# Fitting a nanobody to a bacterial DUF4258 domain

A protein surface that mixes hydrocarbon, charged side chains and exposed backbone poses a chemical problem: a binder must cover the nonpolar groups without leaving polar ones buried and unpaired. The site considered here, on a bacterial DUF4258 domain-containing protein, spreads such a mixture over a helix, neighbouring strands and loops.

Target sequence: MISTKEVREAIEYGKIIKDYPDDKYGPSCLIYGKTTHGRPIHIHCSYPTRPLIKIITVYEPDPALWINFEIRR

Starting nanobody (VHH): QVQLQESGGGLVQAGGSLRLSCAASGSTISGWNVGWYRQAPGKQRELVAVIFLGLTFYADSVKGRFTISRDNAKNTVYLQMDSLRPEDTAVYYCNARDMRNPSLDYWGQGTQVTVSS

The predicted pose of the binder on its target:
């Protein structure tokens, strides 16, 4: 379970690692950041031109699927 | 290089309102992570509010009283501060960081907010 505080921390210090211009939710991006305790977090977030759904999903990236939590294998 | 210039601080009575501005020059900050931080004398700097895209986050101490917003046409981020309390007294700093290149991380010089009882 990822808390609102953890999401804020990941966004505060995070970076955009992927863009999805043709996403089914409208243009969106994937943010990678870490909590203050080092927990890696991915946030799939829509751009504000389509503000119906701002945060689409939040998860801890599986290292089997991601190199350094940033590059999809 | 990006320069950030804060304005809108001043002296205000408790219960009053101020609107801070963080105007950027040198490059657009429209897609950037922009935050307001504050530091009172003898205390560590603390996060007040952050805006990134359509997402906003607030410190618990200011929720419901402060509102962060962005005007991309003016390359400016605002902090509307309502129901001000003496404990909101601090120097308020604007921070902008490019989420695509986080080494691009800039701070303004700060604006003083003083709330009298």
């Amino acid at each position: 379970m990822i808390s609102t505080k953890e999401v804020r921390e990941a966004i505060e210090y995070g970076k955009i690692i992927k863009d999805y211009p043709d996403d089914k939710y409208g243009p969106s991006c994937l943010i990678y950041g870490k909590t203050t305790h080092g927990r890696p977090i991915h946030i799939h977030c829509s751009y504000p031109t389509r503000p119906l759904i701002k945060i689409i999903t939040v998860y801890e990236p599986d290292p089997a699927l991601w190199i350094n939590f940033e590059i999809r294998r | 290089q990006v320069q950030l210039q804060e304005s809108g601080g001043g002296l205000v009575q408790a219960g009053g309102s101020l609107r801070l501005s963080c105007a950027a020059s040198g490059s657009t900050i429209s897609g950037w992570n922009v935050g307001w931080y504050r530091q009172a004398p003898g205390k560590q700097r603390e996060l007040v509010a952050v805006i990134f895209l359509g997402l906003t986050f607030y410190a618990d101490s200011v929720k419901g009283r402060f509102t962060i917003s962005r005007d991309n046409a003016k390359n400016t981020v605002y902090l509307q501060m309502d129901s001000l309390r003496p404990e909101d007294t601090a120097v308020y700093y604007c921070n902008a960081r490019d989420m695509r290149n986080p080494s691009l991380d800039y701070w303004g010089q700060g604006t003083q907010v003083t709330v009298s009882s």

All structures and binding outcomes below are predictions, with no measurements behind them. Residues are numbered sequentially along each chain, not by an antibody scheme. Each design is made from and compared with the reference, the best sequence so far, which at first is the starting nanobody. Substitutions are always in the binder.

## 1. Leu53Pro

Binder Leu53, in CDR2, rests against target Tyr47 and Pro48. With Leu53Pro, the complex is predicted to be less stable. No reliable bound structure emerges, so the cause is uncertain, although proline may restrict the loop's backbone unfavourably.

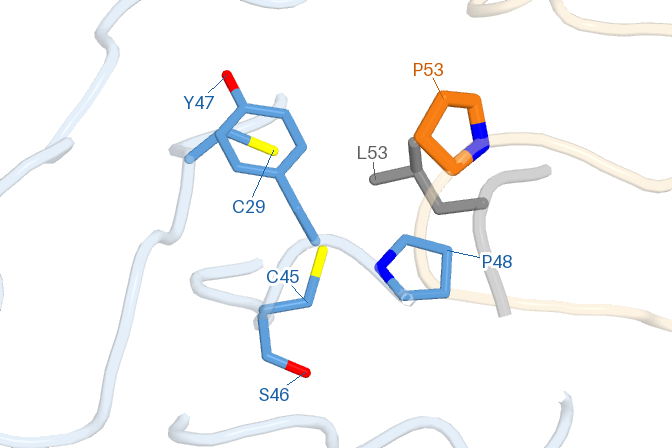
Leu53Pro, with the old side chain gray, the new one orange, and target residues including Tyr47 and Pro48 blue. These views use one predicted model apiece and draw its polar contacts as dashes; the text follows the consensus of the predictions, so the two can differ.

## 2. Gly31Thr and Val50Leu

Neither Gly31 in CDR1 nor Val50 in CDR2 touches the target consistently. Given Gly31Thr and Val50Leu, binding is expected to improve, and this design becomes the reference. The longer Leu50 reaches target Glu12, while Thr31 finds no lasting partner. Added packing could contribute, but the gain belongs to the pair.

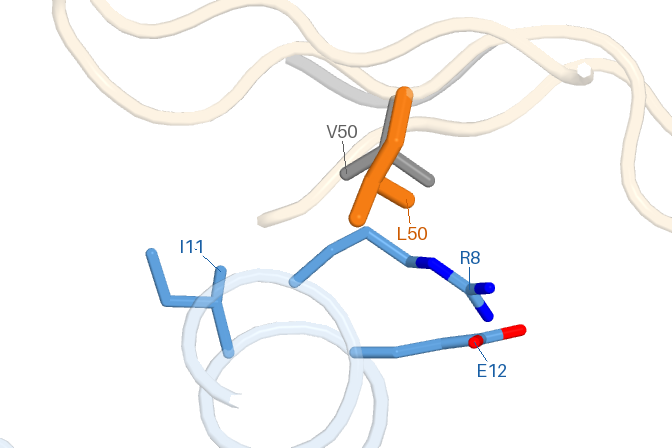
Val50Leu beside target Arg8, Ile11 and Glu12.

## 3. Leu55Phe

Leu55 in CDR2 contacts target Cys45, Lys54 and Ile55. The Leu55Phe change seems to hurt predicted binding. The ring keeps target Ile55 but otherwise shifts to Val7, Ile11 and Ile53, and binder Gly54 loses its backbone hydrogen bond to target Lys54. The larger side chain probably displaces the loop.

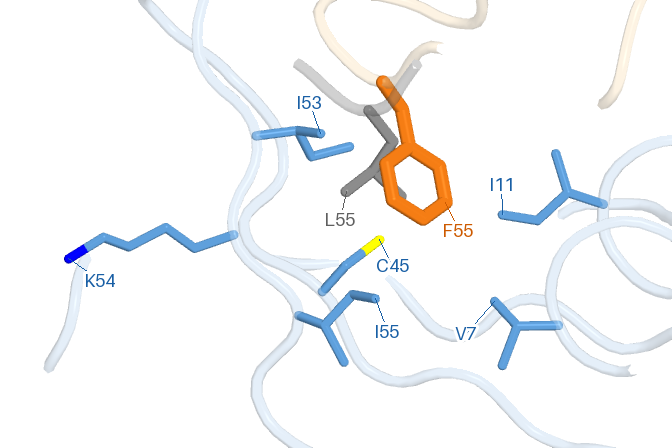
Leu55Phe among target Val7, Ile11, Cys45, Ile53, Lys54 and Ile55.

## 4. Gly54Tyr and Arg97Thr

Gly54 in CDR2 bonds through its backbone to target Lys54. Arg97 in CDR3 hydrogen-bonds to the target backbone at Glu12 and Gly14 and lies against Tyr13. The Gly54Tyr, Arg97Thr variant is modelled to bind less tightly than the reference. Tyr54 meets target Pro48, Pro51 and Lys54 and bonds to the Pro48 backbone, whereas Thr97 holds no steady contact. Losing arginine's bonds may be the cost, though this pair cannot separate the effects.

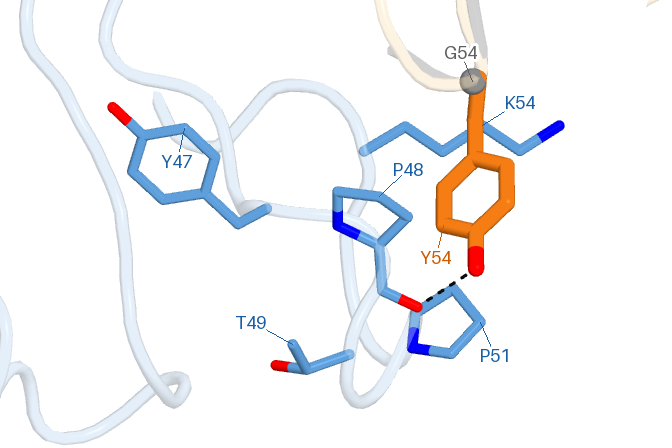
Gly54Tyr near target Pro48, Pro51 and Lys54.

## 5. Leu50Thr

Binder Leu50 leans on target Glu12. The Leu50Thr variant is about equal to the reference in predicted binding, and leucine stays. Threonine gives up that contact, and binder Asn33 loses its hydrogen bonds to the target backbone. These interactions apparently contribute little overall, which cautions against crediting leucine alone for design 2.

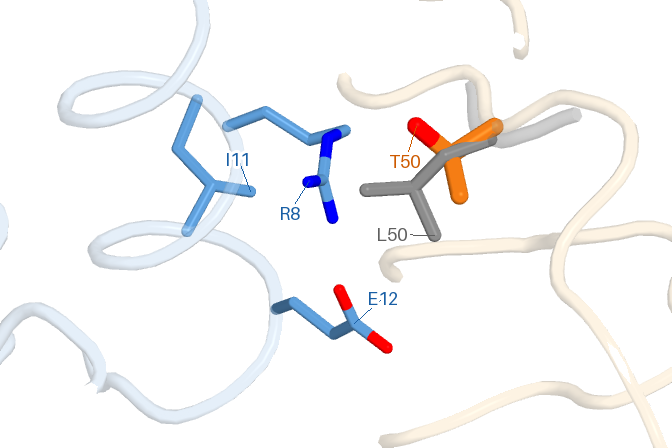
Leu50Thr beside target Arg8, Ile11 and Glu12.

## 6. Asn33Thr and Phe57Tyr

Asn33 in CDR1 bonds to the backbone of target Ile11 and Glu12, while Phe57 in CDR2 covers Thr4, Val7, Arg8 and Ile11 on the target helix. With Asn33Thr and Phe57Tyr, the complex is predicted to be about as stable as before, so the reference stands. Thr33 only grazes target Ile11, and Tyr57 keeps the helix contacts except Val7. Retaining an aromatic ring plausibly preserves most of the packing.

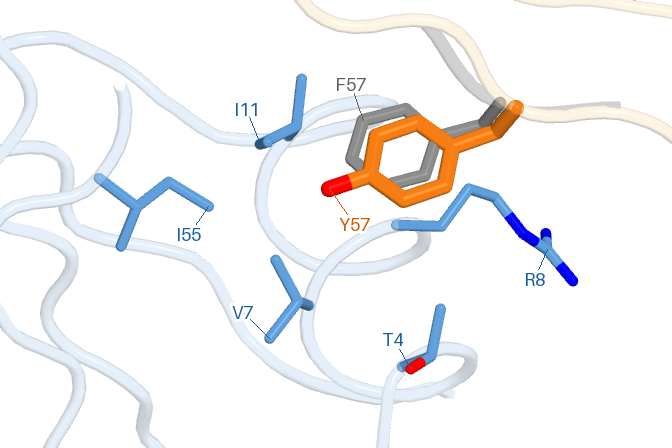
Phe57Tyr with target Thr4, Val7, Arg8 and Ile11.

## 7. Gly54Lys

Binder Gly54 offers only its backbone hydrogen bond to target Lys54. Given Gly54Lys, expected binding is essentially unaltered, and the substitution is not kept. The new lysine lies along target Pro48 and Lys54 in place of that bond, suggesting an even trade and room for a long side chain.

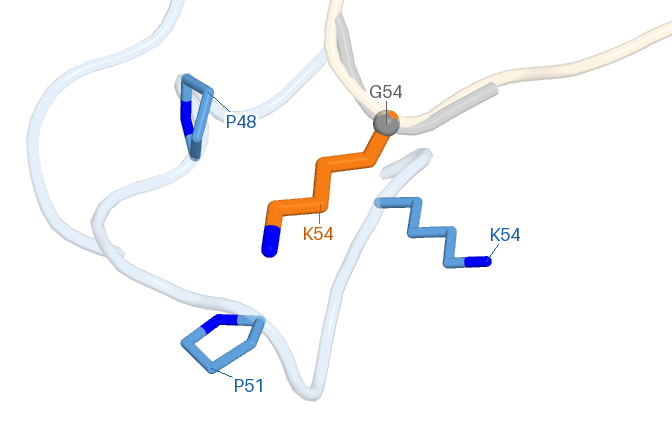
Gly54Lys near target Pro48, Pro51 and Lys54.

## 8. Phe57Thr and Met99Tyr

Binder Phe57 covers the target helix. Met99 in CDR3 touches target Gly14, Lys15 and Ile16, pairing backbone to backbone with Ile16. Together, Phe57Thr and Met99Tyr seem to weaken computed binding. Tyr99 keeps methionine's contacts and adds target Ile11 and Ile31, but Thr57 reaches only Arg8, and binder Arg97 loses its bond to target Gly14. Either an uncovered helix or a crowded CDR3 could be responsible.

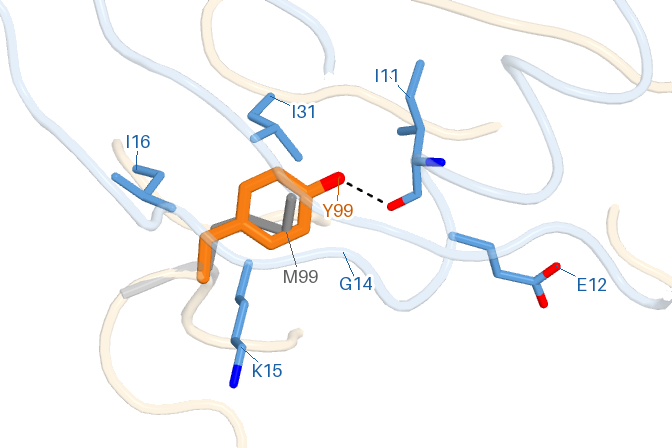
Met99Tyr among target Ile11, Gly14, Lys15, Ile16 and Ile31.

## 9. Met99Ile

Binder Met99 lays a flexible, unbranched chain across target Gly14, Lys15 and Ile16. The Met99Ile variant is predicted to bind less tightly than the reference. Isoleucine retains the same partners and backbone bond, although binder Leu53 leaves target Tyr47. The local contacts do not explain the result; branching near the backbone may fit less comfortably.

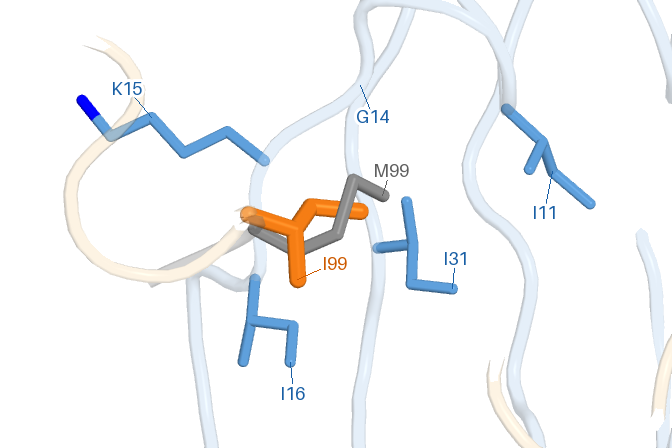
Met99Ile beside target Gly14, Lys15 and Ile16.

## 10. Arg97Ser

Binder Arg97 touches target Tyr13 and bonds to the backbone of Glu12 and Gly14, where the helix ends. The Arg97Ser variant is predicted to be a far weaker binder than the reference. No dependable bound arrangement is found. Carbonyls exposed at a helix's C-terminal end suit a positive hydrogen-bond donor, and serine, like threonine in design 4, presumably lacks the necessary reach and charge.

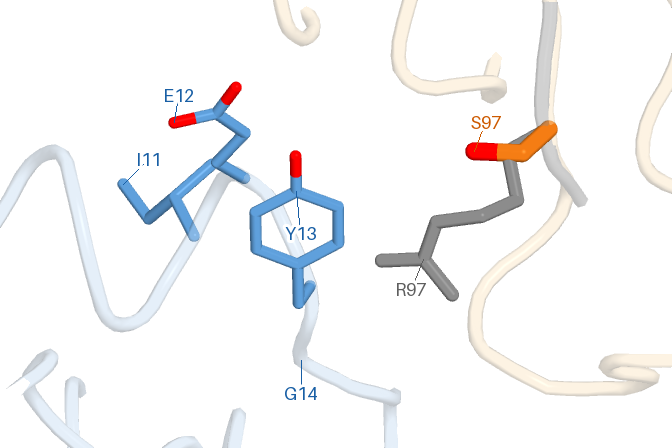
Arg97Ser, overlaid on the earlier design's pose, with target Ile11, Glu12, Tyr13 and Gly14.

## 11. Phe57Asp

The ring of binder Phe57 spans target Thr4, Val7, Arg8 and Ile11. Assuming the binder acquires Phe57Asp, the modelled complex becomes less stable. Aspartate forms a salt bridge with target Arg8 but abandons the other helix contacts, and binder Gly54 and Leu55 release target Lys54. An exposed ion pair seems a poor replacement for broad nonpolar packing.

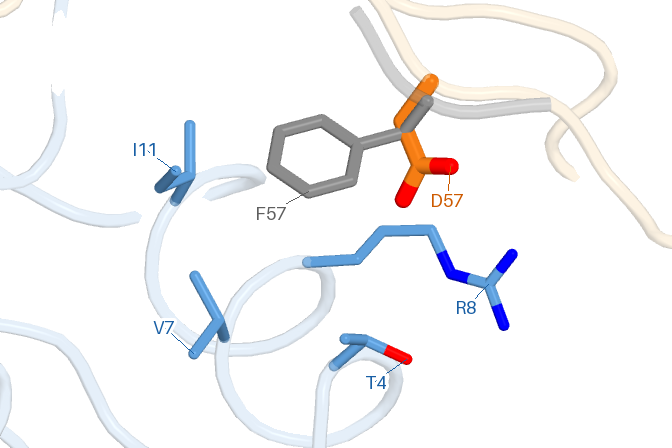
Phe57Asp with target Thr4, Val7, Arg8 and Ile11.

## 12. Asn33His

Binder Asn33 hydrogen-bonds to the target backbone at Ile11 and Glu12. Given Asn33His, binding is expected to diminish. Histidine presses against both residues and keeps only the bond to Glu12. Since design 5 sheds asparagine's bonds without evident penalty, the ring's bulk is the likelier problem.

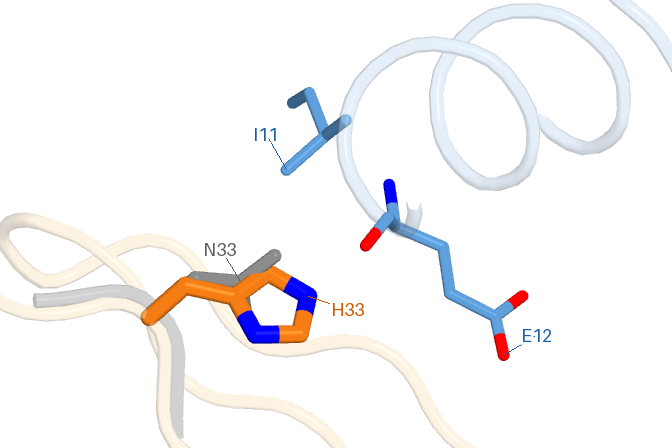
Asn33His beside target Ile11 and Glu12.

## 13. Phe52Gly

Phe52 in CDR2 sits on a hydrophobic patch formed by target Ile11, Ile16 and Ile31. The Phe52Gly change appears to hurt predicted affinity. Glycine makes no lasting contact, and binder Gly54 and Leu55 lose their hold on target Lys54. The ring probably both covers the patch and steadies the loop.

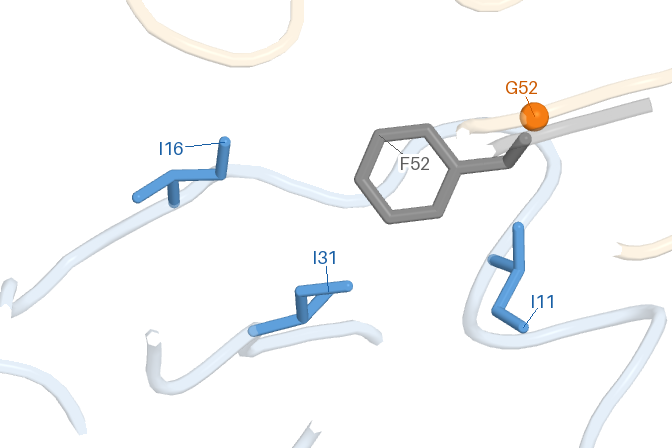
Phe52Gly with target Ile11, Ile16 and Ile31.

## 14. Gly54Tyr

Binder Gly54, with its backbone bond to target Lys54, now changes to tyrosine alone. The Gly54Tyr variant is computed to bind more tightly than the reference and replaces it. Tyr54 nestles among target Cys45, Pro48, Leu52, Lys54 and Ile56, hydrogen-bonding to both the backbone and side chain of Ser46. Binder Leu55 shifts onto target Ile56.

Packing combined with polar anchoring may explain why tyrosine gains where lysine does not. The result also points to Arg97Thr as the liability in design 4, showing how one substitution can mask another.

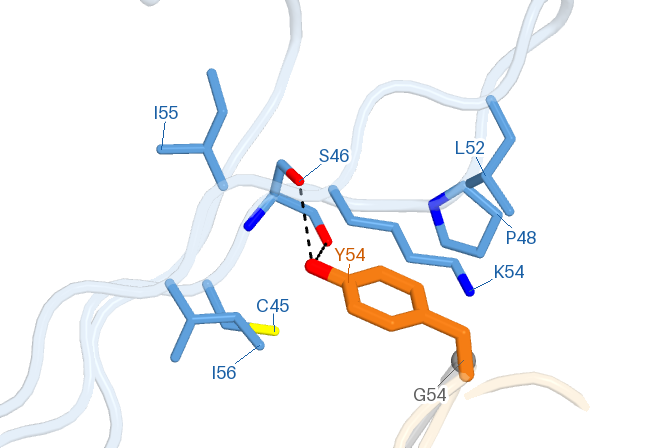
Gly54Tyr among target Cys45, Ser46, Pro48, Leu52, Lys54 and Ile56.

## 15. Phe57Arg and Met99Tyr

Binder Phe57 covers the target helix around Arg8, and Met99 contacts target Gly14, Lys15, Ile16 and Ile31. The Phe57Arg, Met99Tyr variant is a much weaker predicted binder than the reference. It yields no trustworthy structure of the complex. Repulsion between the new arginine and target Arg8 is plausible, but Met99Tyr may share the blame.

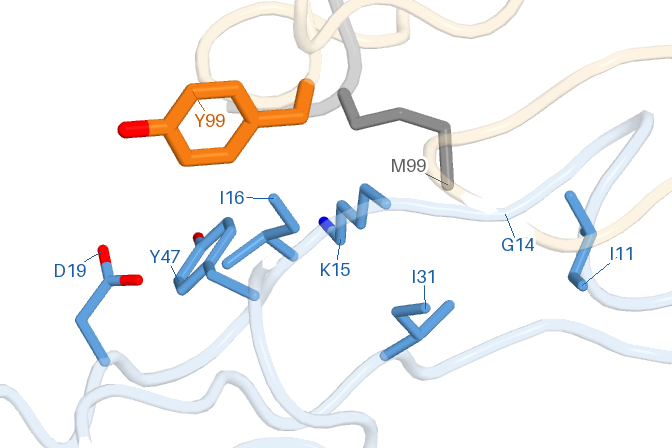
Met99Tyr, overlaid on the earlier design's pose, near target Gly14, Lys15, Ile16 and Ile31.

## 16. Leu50Tyr

Binder Leu50 touches only target Glu12. With Leu50Tyr, the complex is expected to be less stable. Tyrosine spreads over target Arg8, Ile11 and Glu12 and bonds to the Arg8 backbone, but binder Tyr54 loses target Cys45, Leu52 and Ile56 while moving toward Ser46 and Tyr47. A position that accepts leucine or threonine may fit a large ring only by disturbing packing elsewhere.

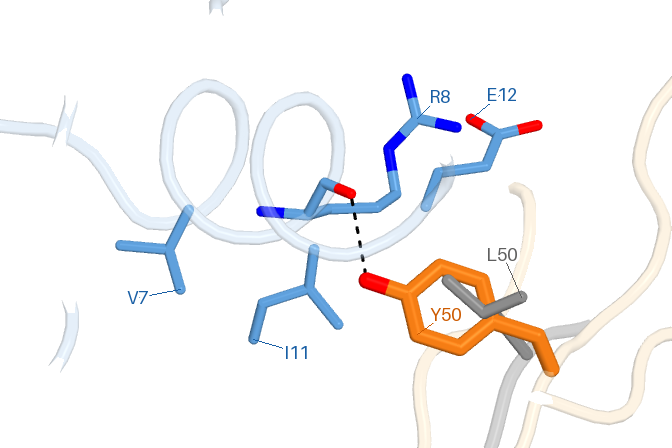
Leu50Tyr beside target Arg8, Ile11 and Glu12.

## 17. Tyr54Ser

Binder Tyr54 bonds to target Ser46 and contacts Cys45, Pro48, Leu52, Lys54 and Ile56 around it. Given Tyr54Ser, predicted binding is diminished. Serine touches only target Lys54. A hydroxyl alone appears insufficient without the ring that fills the space and carries it to target Ser46.

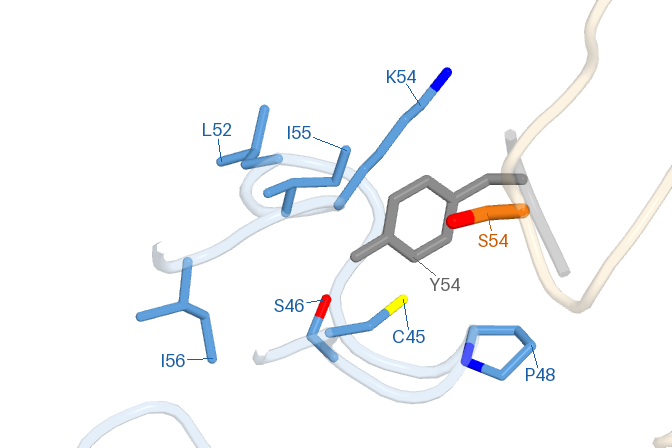
Tyr54Ser among target Cys45, Ser46, Pro48, Lys54 and Ile56.

## 18. Asn33Ala

Binder Asn33 still bonds to the backbone of target Ile11 and Glu12. The Asn33Ala change seems to help modelled binding, and this design becomes the reference. Alanine merely brushes target Ile11, but binder Leu50 now reaches that residue, and Tyr54 gains a hydrogen bond to the backbone of target Ile55.

A small side chain may let its neighbours settle closer while avoiding the cost of stripping water from an amide. This fits the penalty for bulky histidine and the neutral result for the pair containing threonine.

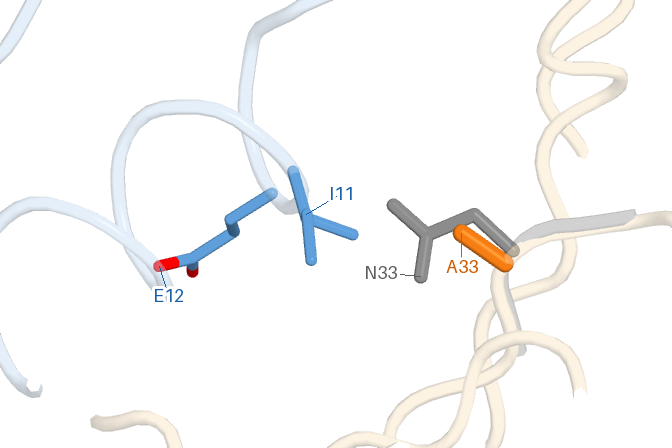
Asn33Ala beside target Ile11 and Glu12.

## 19. Met99Ile

Binder Met99 now contacts target Ile11, Gly14, Lys15, Ile16 and Ile31. In this setting, the Met99Ile variant is predicted to bind less tightly than the reference. Isoleucine keeps the backbone pairing but packs only against target Ile16 and Ile31. Together with design 9, this suggests that methionine's longer, flexible chain follows the surface better.

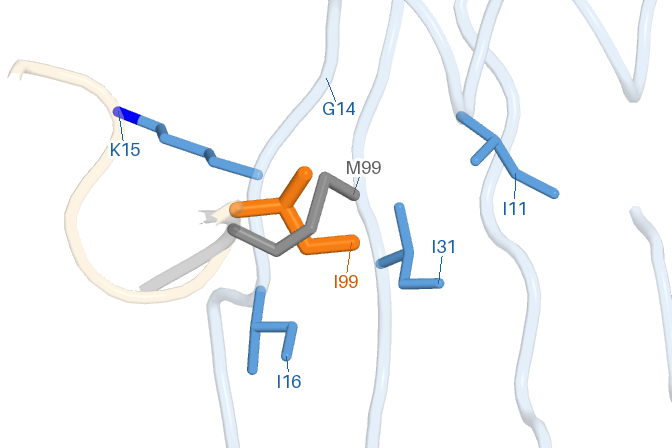
Met99Ile among target Ile11, Gly14, Lys15, Ile16 and Ile31.

## What the target asks of a binder

The best sequence is design 18, which carries Gly31Thr, Asn33Ala, Val50Leu and Gly54Tyr. Its predicted binding is far better than that of the starting nanobody, and its interface is modelled with confidence.

Final sequence: QVQLQESGGGLVQAGGSLRLSCAASGSTISTWAVGWYRQAPGKQRELVALIFLYLTFYADSVKGRFTISRDNAKNTVYLQMDSLRPEDTAVYYCNARDMRNPSLDYWGQGTQVTVSS

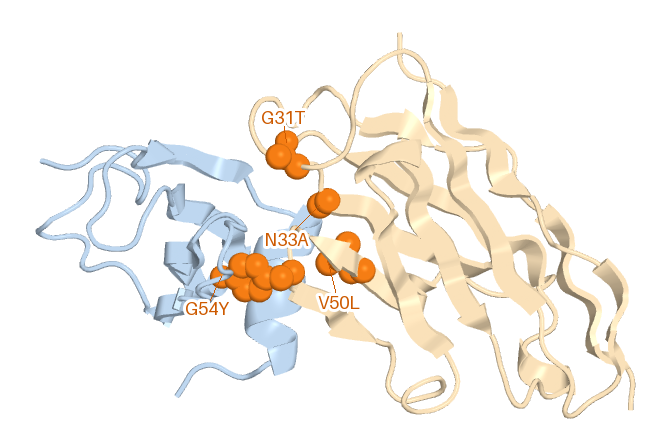
The final complex, with the target pale blue, the binder pale orange and side chains that differ from the start as orange spheres.

The predictions favour aromatic cover for the target's nonpolar surface: binder Phe52 on the isoleucine patch, Phe57 along the helix, and Tyr54 where it can both pack and bond to target Ser46. In CDR3, they favour the long, positive Arg97 at the end of the target helix and the flexible Met99 beside target Ile16. Binder Tyr37 bonds to target Glu12, and binder Arg100 forms a salt bridge with target Asp19, but neither is tested by substitution.

Around these anchors, the predictions prefer a small residue at binder position 33, a moderate one at 50, and leucine over the alternatives tried at 53 and 55. They disfavour rings at 33, 50 and 55, proline at 53, isoleucine at 99, charge at 57, and short side chains at 52, 54 and 97. A new contact tends to improve predicted binding only when the existing anchors stay in place.